# Mutating a nanobody against a Candidatus Accumulibacter protein

The surface this nanobody covers combines a leucine-rich helical stretch with neighbouring strands and loops, which offer exposed backbone and charged side chains. It belongs to a polyhydroxyalkanoic acid system family protein from Candidatus Accumulibacter.

Target sequence: MSDIIIRRQHGKSLAEARASAEHMAAELKEEFDLDYIWIGNVMRFKRPGVAGELSVNDQTVALNIRLGLLLFALKPAIEREIHRFFDENFPS

Starting nanobody (VHH): EVQLVESGGGQVETGGSLRLSCQASGSNFSKYDMAWFRQRPGKEREFVATIFVIDGLTTYGSSVKGRFTISRDNAKSTVYLQMNSLKPEDTAVYYCYADDVDPDSWGQGTQVTVSS

A model of the two together, with the target as the first chain:
């Protein structure tokens, strides 16, 4: 039951992709106070109104986000910001 | 999790004003997007106002815009709803809401009655 789903081929090694995900997560923590932890190659992150997982394998990075009722009303804007962070950290 | 208790409801004449308060307990109040909803007699619960964490952005239902103002005081863990120019159709139970992903949090509600 995800509200936002993004999958991309990353074209990196697993280690490089994980480092890029970590960099993105650090920026999100700094800007939005979005706590995160790694469980293997899956990052779980949350704040009030947002919960999600980012998974990394040899070929793809995938993001699944659930939104609270109020933030769901802003979903288009939130999705644009998420794509911006993805583009910065996983450029094509 | 956050627990919410509303207060400030009561009876007021048409054209009058009331200020509702919502006291939050629990952790991280300042990080929650907060809202007021209401349930008018015989109607489903409806959106009234939201105050977002980001820049204190506020939004309002069309029937209350220009008359109601939502605000928050993070030091007191409190959200307010200033209701001006009240009308009989504003008669409802008003609920405070804290947004989250399973579970979200609702207050028990406070009754507002606007007499003619």
């Amino acid at each position: 039951m995800s509200d936002i789903i993004i999958r991309r081929q990353h074209g990196k090694s697993l280690a490089e992709a994980r480092a890029s995900a970590e960099h993105m997560a650090a920026e999100l923590k700094e800007e939005f106070d979005l706590d995160y932890i790694w469980i293997g190659n899956v990052m779980r992150f949350k704040r009030p109104g947002v919960a999600g997982e980012l998974s990394v394998n040899d070929q793809t990075v995938a993001l699944n986000i659930r939104l609270g009722l109020l933030l769901f009303a802003l979903k288009p804007a939130i999705e644009r910001e998420i794509h911006r962070f993805f583009d910065e950290n996983f450029p094509s | 999790e956050v627990q919410l208790v509303e207060s400030g409801g009561g009876q007021v004449e048409t054209g009058g004003s009331l200020r509702l308060s919502c006291q939050a307990s629990g952790s991280n109040f300042s990080k929650y997007d907060m809202a007021w909803f209401r349930q008018r007699p015989g109607k489903e619960r409806e959106f009234v106002a939201t105050i977002f964490v980001i820049d204190g952005l506020t939004t309002y239902g069309s029937s209350v815009k220009g008359r109601f103002t939502i605000s928050r005081d993070n030091a007191k863990s409190t959200v307010y709803l200033q209701m001006n120019s009240l009308k009989p159709e504003d008669t409802a139970v008003y609920y405070c809401y804290a947004d989250d992903v399973d579970p979200d949090s609702w207050g028990q509600g406070t009754q507002v009655t606007v007499s003619s």

All structures and binding effects here are computed, and none is measured in a laboratory. Numbering runs sequentially along each chain, not by an antibody scheme, and residues are the binder's unless marked as the target's. Each mutant is built on and compared with the current lead, the best design so far.

## D33N and Y97W

If the D33N, Y97W mutant were made, would it lose grip on the target?

Prediction: Yes, its grip is expected to loosen greatly. In the starting design, D33 in CDR1 forms a salt bridge with target R47, and Y97 in CDR3 rests against target L69 and L70. The mutant has no reliable modelled placement. The bulkier tryptophan may crowd the leucines, but its effect cannot be separated from that of the lost charge.

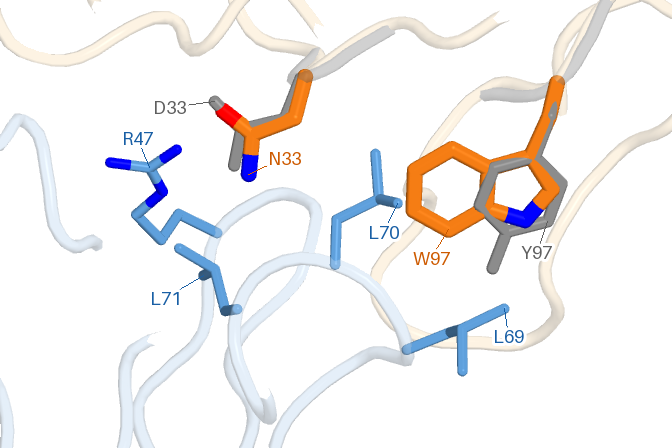
Y97W and D33N are overlaid on the earlier pose near target R47 and L69 to L71, with old side chains gray, new ones orange and target residues blue. The close-ups each come from a single predicted structure, whose polar contacts are dashed; some don't hold up in repeat predictions, and the text doesn't count them.

## D33K and D102F

Would the D33K, D102F mutant bind more weakly than the current lead, or more strongly?

Prediction: Far more weakly, most likely. D33 and the CDR3 residue D102 pair with target R47 and R66 respectively. Both acids disappear, and no dependable pose emerges. Plausibly the lost salt bridges matter, and lysine may also repel target R47.

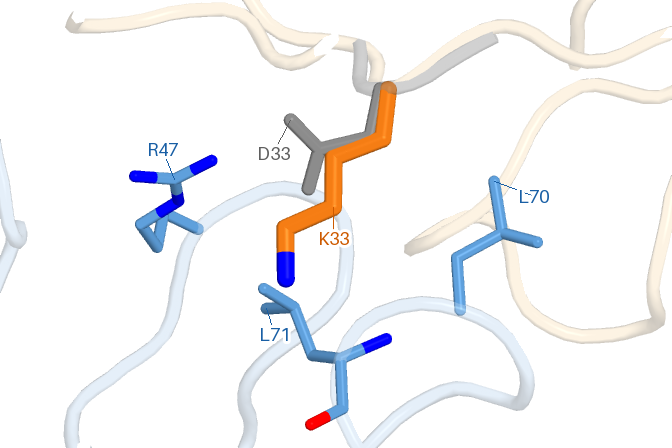
D33K is overlaid on the earlier pose beside target R47, L70 and L71.

## K31R and V101I

Do K31R and V101I leave the target bound more firmly?

Prediction: Yes, more firmly in the model, and this mutant becomes the current lead. In CDR1, K31 touches target P48 and pairs with target D33. R31 keeps both partners, adding a salt bridge to target D35 and a hydrogen bond to the backbone of target D33, as suits arginine's broad charged tip.

In CDR3, I101 covers the same patch as valine: target G49, V50, A51, R66 and L67. Its extra carbon may fill the space better, though either mutation could supply the gain.

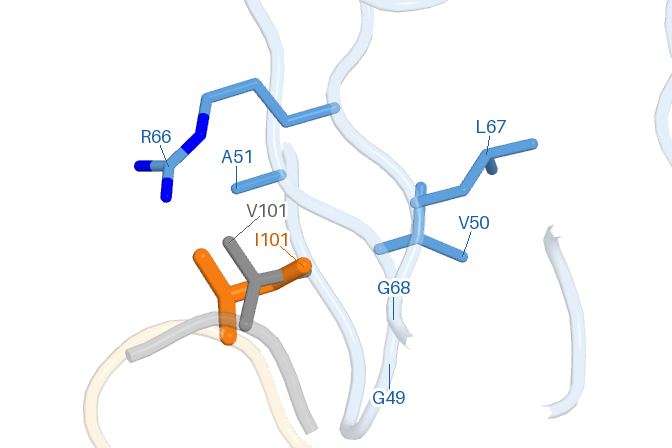
V101I is shown with target G49 to A51 and R66 to G68.

## R31Y and D33T

Do R31Y and D33T improve affinity for the target?

Prediction: No, computed affinity drops. Y31 lies against target F32, D33 and P48 and makes a backbone hydrogen bond to target R47, but arginine's salt bridges are gone. T33 trades the salt bridge with target R47 for contact with target L70. The new packing apparently does not repay the lost charge pairing.

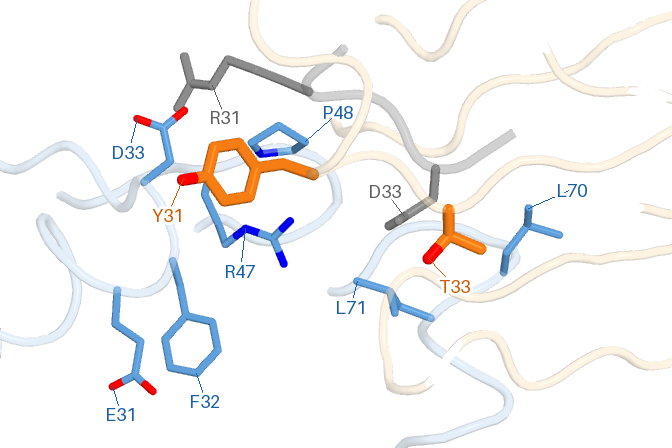
R31Y and D33T are shown with target E31 to D33, R47, P48, L70 and L71.

## D99F and D100W

Would a mutant carrying D99F and D100W lose its grip?

Prediction: Yes, its modelled grip loosens sharply. In CDR3, D99 hydrogen-bonds to the backbone of target L69, L70 and L71, and D100 to that of target G49. A carboxylate suits the free backbone NH groups at the start of a helix, and phenylalanine cannot replace it. That loss, along with the added bulk, may be why the mutant finds no convincing pose.

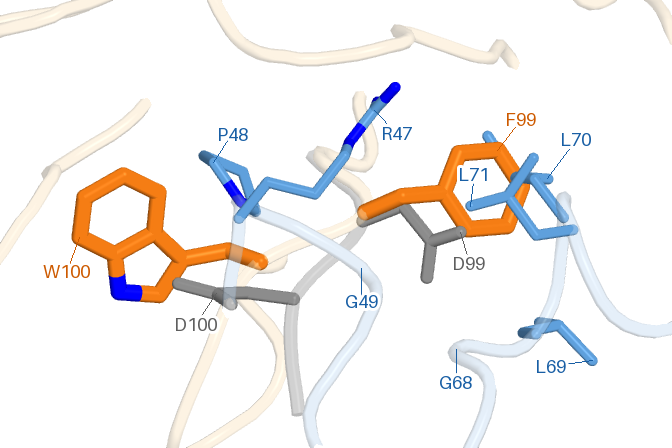
D99F and D100W are overlaid on the earlier pose near target R47 to G49 and G68 to L71.

## D33E and Y97R

Would binding be weaker or stronger with D33E and Y97R?

Prediction: Weaker, most likely. E33 keeps the salt bridge to target R47 and reaches target L70 and L71, while R97 holds target L69 but lets go of L70. Elsewhere, R31 gains a backbone hydrogen bond to target R47, but F52 loses target L70 and D100 loses target P48 and G49. A charge at 97 may sit poorly beside the leucines and shift the binder.

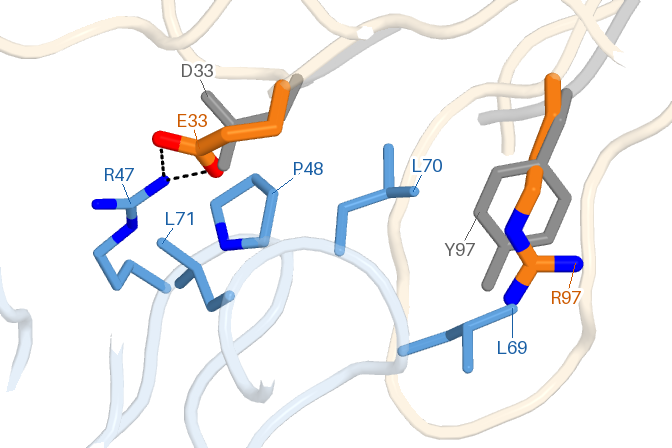
D33E and Y97R are shown with target R47, P48 and L69 to L71.

## D33N and F52Y

Is the target held more firmly after D33N and F52Y?

Prediction: Yes, a firmer hold is expected, and both mutations join the current lead. In CDR2, Y52 preserves the ring's contacts with target L70, L71 and L74, and its hydroxyl allows a hydrogen bond to the backbone of target L70. N33 gives up the salt bridge and only grazes target L70 and L71, while R31 gains a backbone hydrogen bond to target R47.

The tyrosine is a plausible cause, though it is not tested alone. The salt bridge from position 33 is evidently dispensable in this setting.

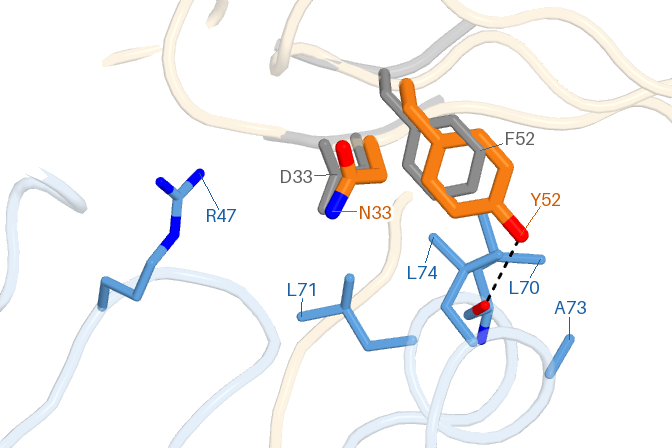
F52Y and D33N are shown with target R47, L70, L71, A73 and L74.

## D99E and D100Y

Does affinity improve with D99E and D100Y?

Prediction: No, predicted affinity falls. E99 retains the hydrogen bonds to the backbone of target L69 to L71 and extends its packing to target G49 and L71. Y100, however, merely brushes target G49 and G68, losing aspartate's hydrogen bond to target G49 and its contact with target P48. The contacts suggest that position 100 bears the cost.

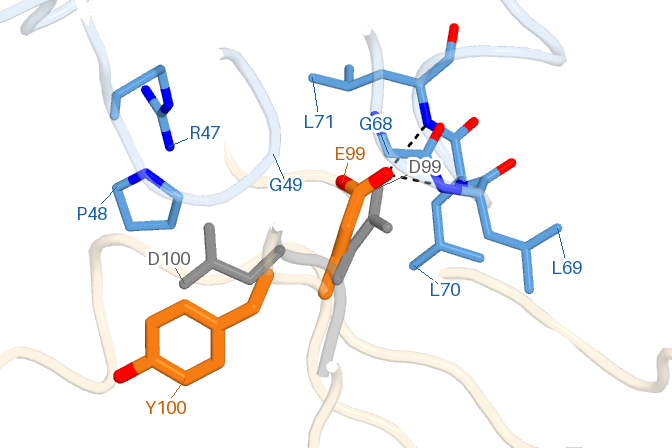
D99E and D100Y are shown with target R47 to G49 and G68 to L71.

## Y52N and I54T

If Y52N and I54T were introduced, would the grip loosen?

Prediction: Yes, by a large computed margin, and no trustworthy pose remains. In the current lead, Y52 lies across the target's leucines, and its CDR2 neighbour I54 meets target F32. Smaller, more polar residues would probably leave both hydrophobic spots poorly covered.

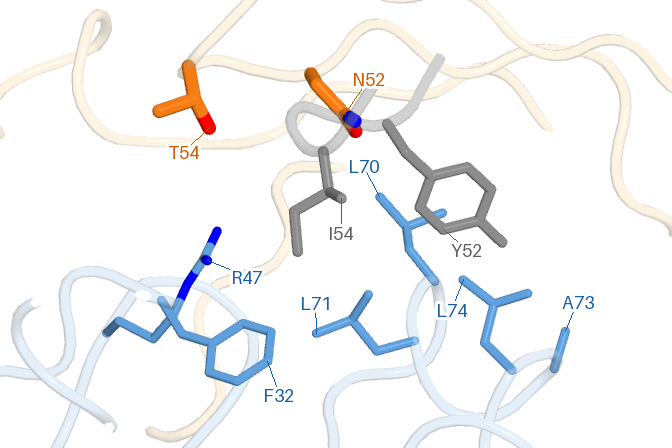
Y52N and I54T are shown with target F32, R47, L70, L71, A73 and L74.

## Y52F and I101D

Would the Y52F, I101D mutant be a weaker binder or a stronger one?

Prediction: Much weaker, most likely, and its placement is uncertain. Y52F removes the hydroxyl that can bond to target L70, but earlier leads dock with phenylalanine there. Suspicion therefore falls more on I101D, which puts a charge where a hydrocarbon side chain fits against target G49 to A51, R66 and L67.

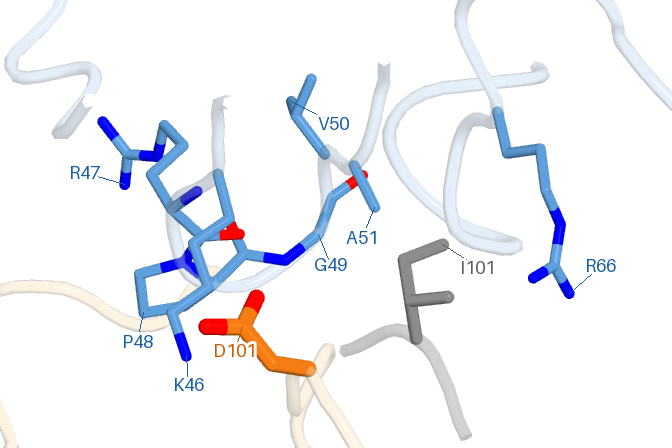
I101D is overlaid on the earlier pose near target K46 to A51 and R66.

## T50N and Y97F

Do T50N and Y97F give a firmer hold than the current lead has?

Prediction: No, the modelled hold is far less firm. N50 in CDR2 still touches target L70, and F97 still touches target L69 and L70. The visible loss is at D100, which parts from target P48 and G49. These contacts do not readily explain so large a drop.

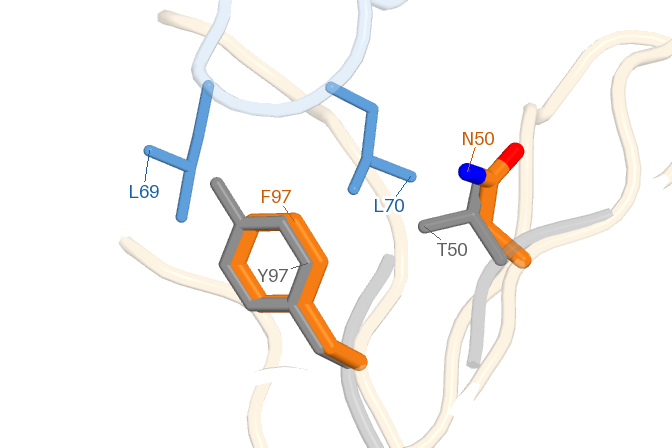
Y97F and T50N are shown with target L69 and L70.

## R31S and N33R

Do R31S and N33R raise the binder's affinity?

Prediction: No, computed affinity falls steeply, with no credible pose. Serine cannot reproduce the salt bridges from R31 to target D33 and D35. Meanwhile, the lightly engaged N33 becomes a large cation near target R47. Either change could be responsible.

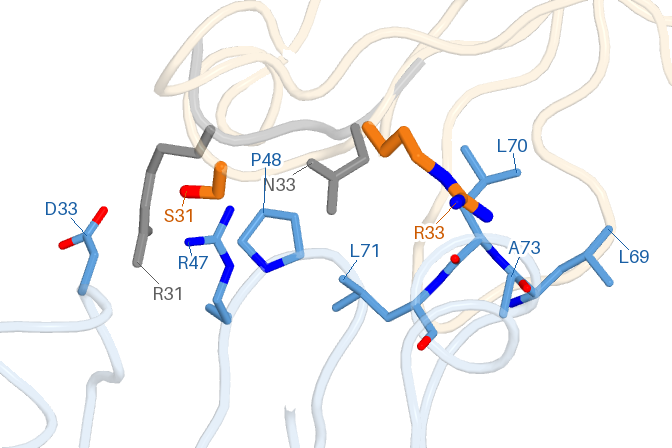
R31S and N33R are overlaid on the earlier pose near target D33, R47, P48, L69 to L71 and A73.

## T58I and D99E

Would the T58I, D99E mutant lose grip on the target?

Prediction: No, its grip is expected to tighten, and it becomes the current lead. E99 keeps aspartate's hydrogen bonds to the backbone of target L69 to L71 and its packing against target G68 and L70, while also reaching target G49 and L71. Position 58 in CDR2 makes no lasting contact before or after.

Glutamate's reach is the simpler explanation, although I58 could act indirectly. The result also strengthens the inference that D100Y causes the loss when paired with D99E.

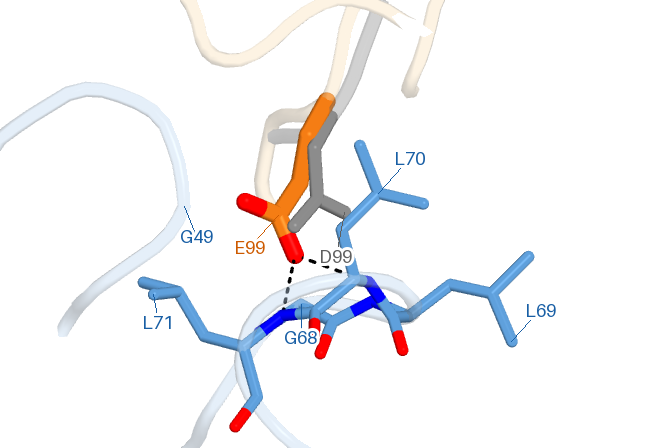
D99E is shown with target G49 and G68 to L71.

## Y97M and I101L

Would Y97M and I101L weaken binding or strengthen it?

Prediction: Probably neither; the designs are computed to be roughly equal, so the current lead stays. M97 covers target L69 and L70 as tyrosine does, and L101 keeps isoleucine's partners except target V50. Similar hydrophobic side chains seem acceptable here. D100 again loses target P48 and G49, so that loss alone need not be costly.

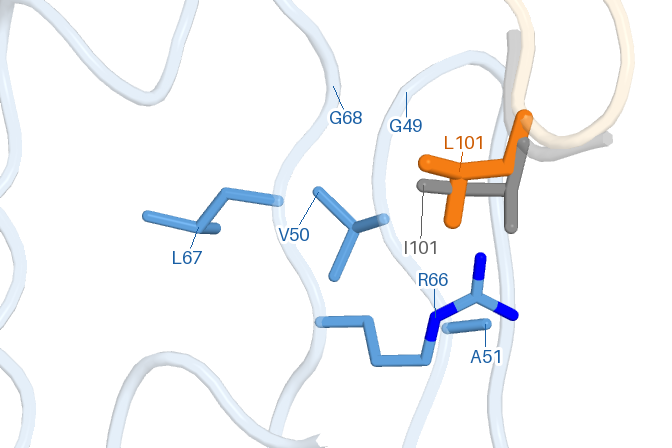
I101L is shown with target G49 to A51 and R66 to G68.

## L57M and I101S

Is the target bound more firmly with L57M and I101S?

Prediction: No, less firmly in the model. In CDR2, M57 touches target L74 just as leucine does. S101 hydrogen-bonds to the backbone of target G49 but gives up isoleucine's packing. D100 also loses its contacts, and D102 its salt bridge to target R66, suggesting that a hydrophobic residue at 101 steadies this stretch of CDR3.

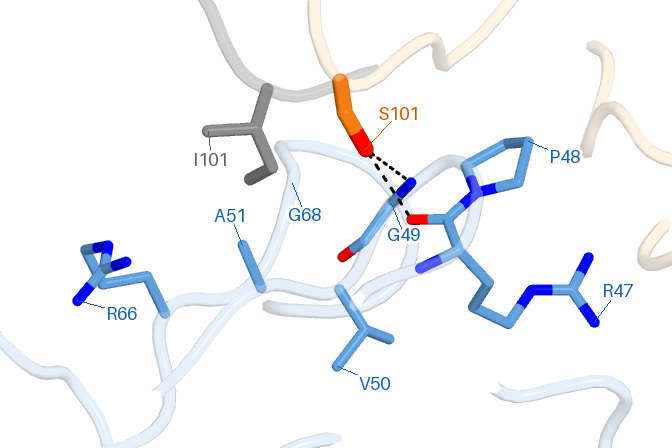
I101S is shown with target R47 to A51, R66 and G68.

## Y32S and I101T

If the Y32S, I101T mutant were made, would its grip slacken?

Prediction: Yes, the expected grip is far looser. Y32 in CDR1 leans on target P48, which S32 hardly reaches. T101 leaves isoleucine's patch and only skims target K46 to G49. The D100 hydrogen bond and D102 salt bridge also vanish. Losing packing in both loops may account for the size of the effect.

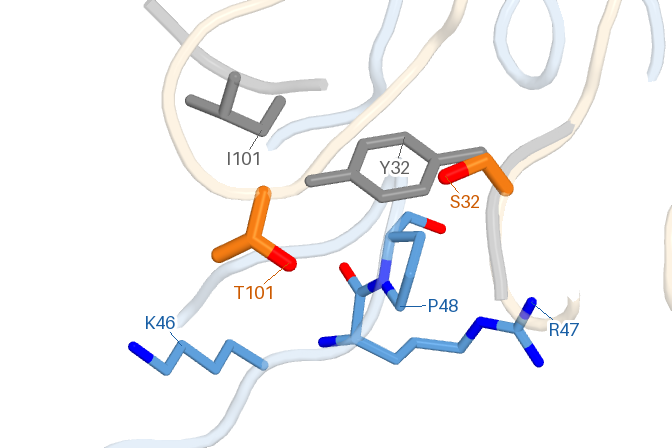
I101T and Y32S are shown near target K46, R47 and P48, with the old binder overlaid on the new pose.

## N33T and Y97E

Do N33T and Y97E improve affinity?

Prediction: No, predicted affinity drops heavily, and the mutant cannot be placed reliably. N33 has little contact to lose, and an earlier mutant with T33 still docks. The likelier cause is E97, which replaces a ring lying on target L69 and L70 with a charge.

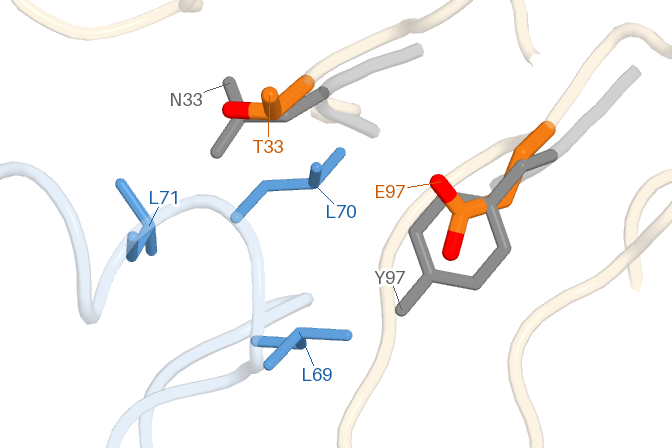
Y97E and N33T are shown with target L69, L70 and L71.

## The final design

The best design overall is the T58I, D99E mutant, which also inherits K31R, V101I, D33N and F52Y. It is predicted to bind far better than the starting nanobody, and its interface is modelled with confidence.

Final sequence: EVQLVESGGGQVETGGSLRLSCQASGSNFSRYNMAWFRQRPGKEREFVATIYVIDGLITYGSSVKGRFTISRDNAKSTVYLQMNSLKPEDTAVYYCYAEDIDPDSWGQGTQVTVSS

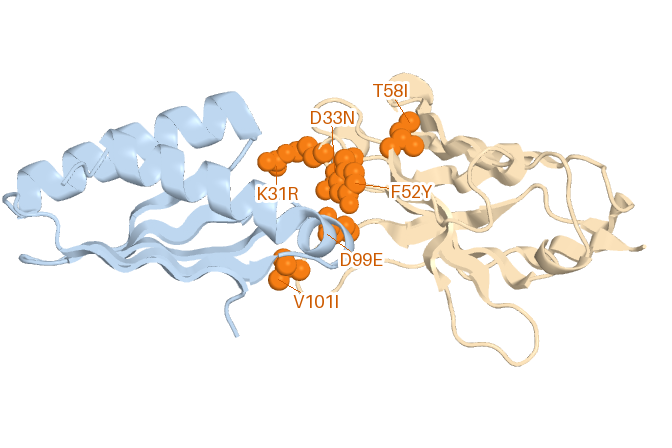
The final complex has the target in pale blue and the binder in pale orange, with side chains that differ from the start as orange spheres.

## What this target wants from a binder

The predictions favor a largely hydrophobic cover over target L69, L70, L71 and L74, supplied by binder A35, F37, T50, Y52, L57 and Y97. Tyrosine suits position 52 because it can both pack and bond to backbone. An acid at 99, glutamate in the best design, meets the backbone at the start of that helix. Position 101 calls for an aliphatic side chain such as isoleucine, flanked by D100 bonding to target G49 and D102 pairing with target R66. In CDR1, the favored arrangement has R31 facing target D33 and D35, Y32 against target P48, and a modest residue such as asparagine at 33.

The predictions disfavor mutants with a charge at 97, a polar or charged residue at 101, a positive residue at 33, or aromatics replacing the acids at 99, 100 and 102. Mutants that give up R31 or shrink Y52 and I54 also fare badly, as does the mild-looking pair T50N and Y97F. Because every mutation comes with a partner, each preference for a single position remains an inference.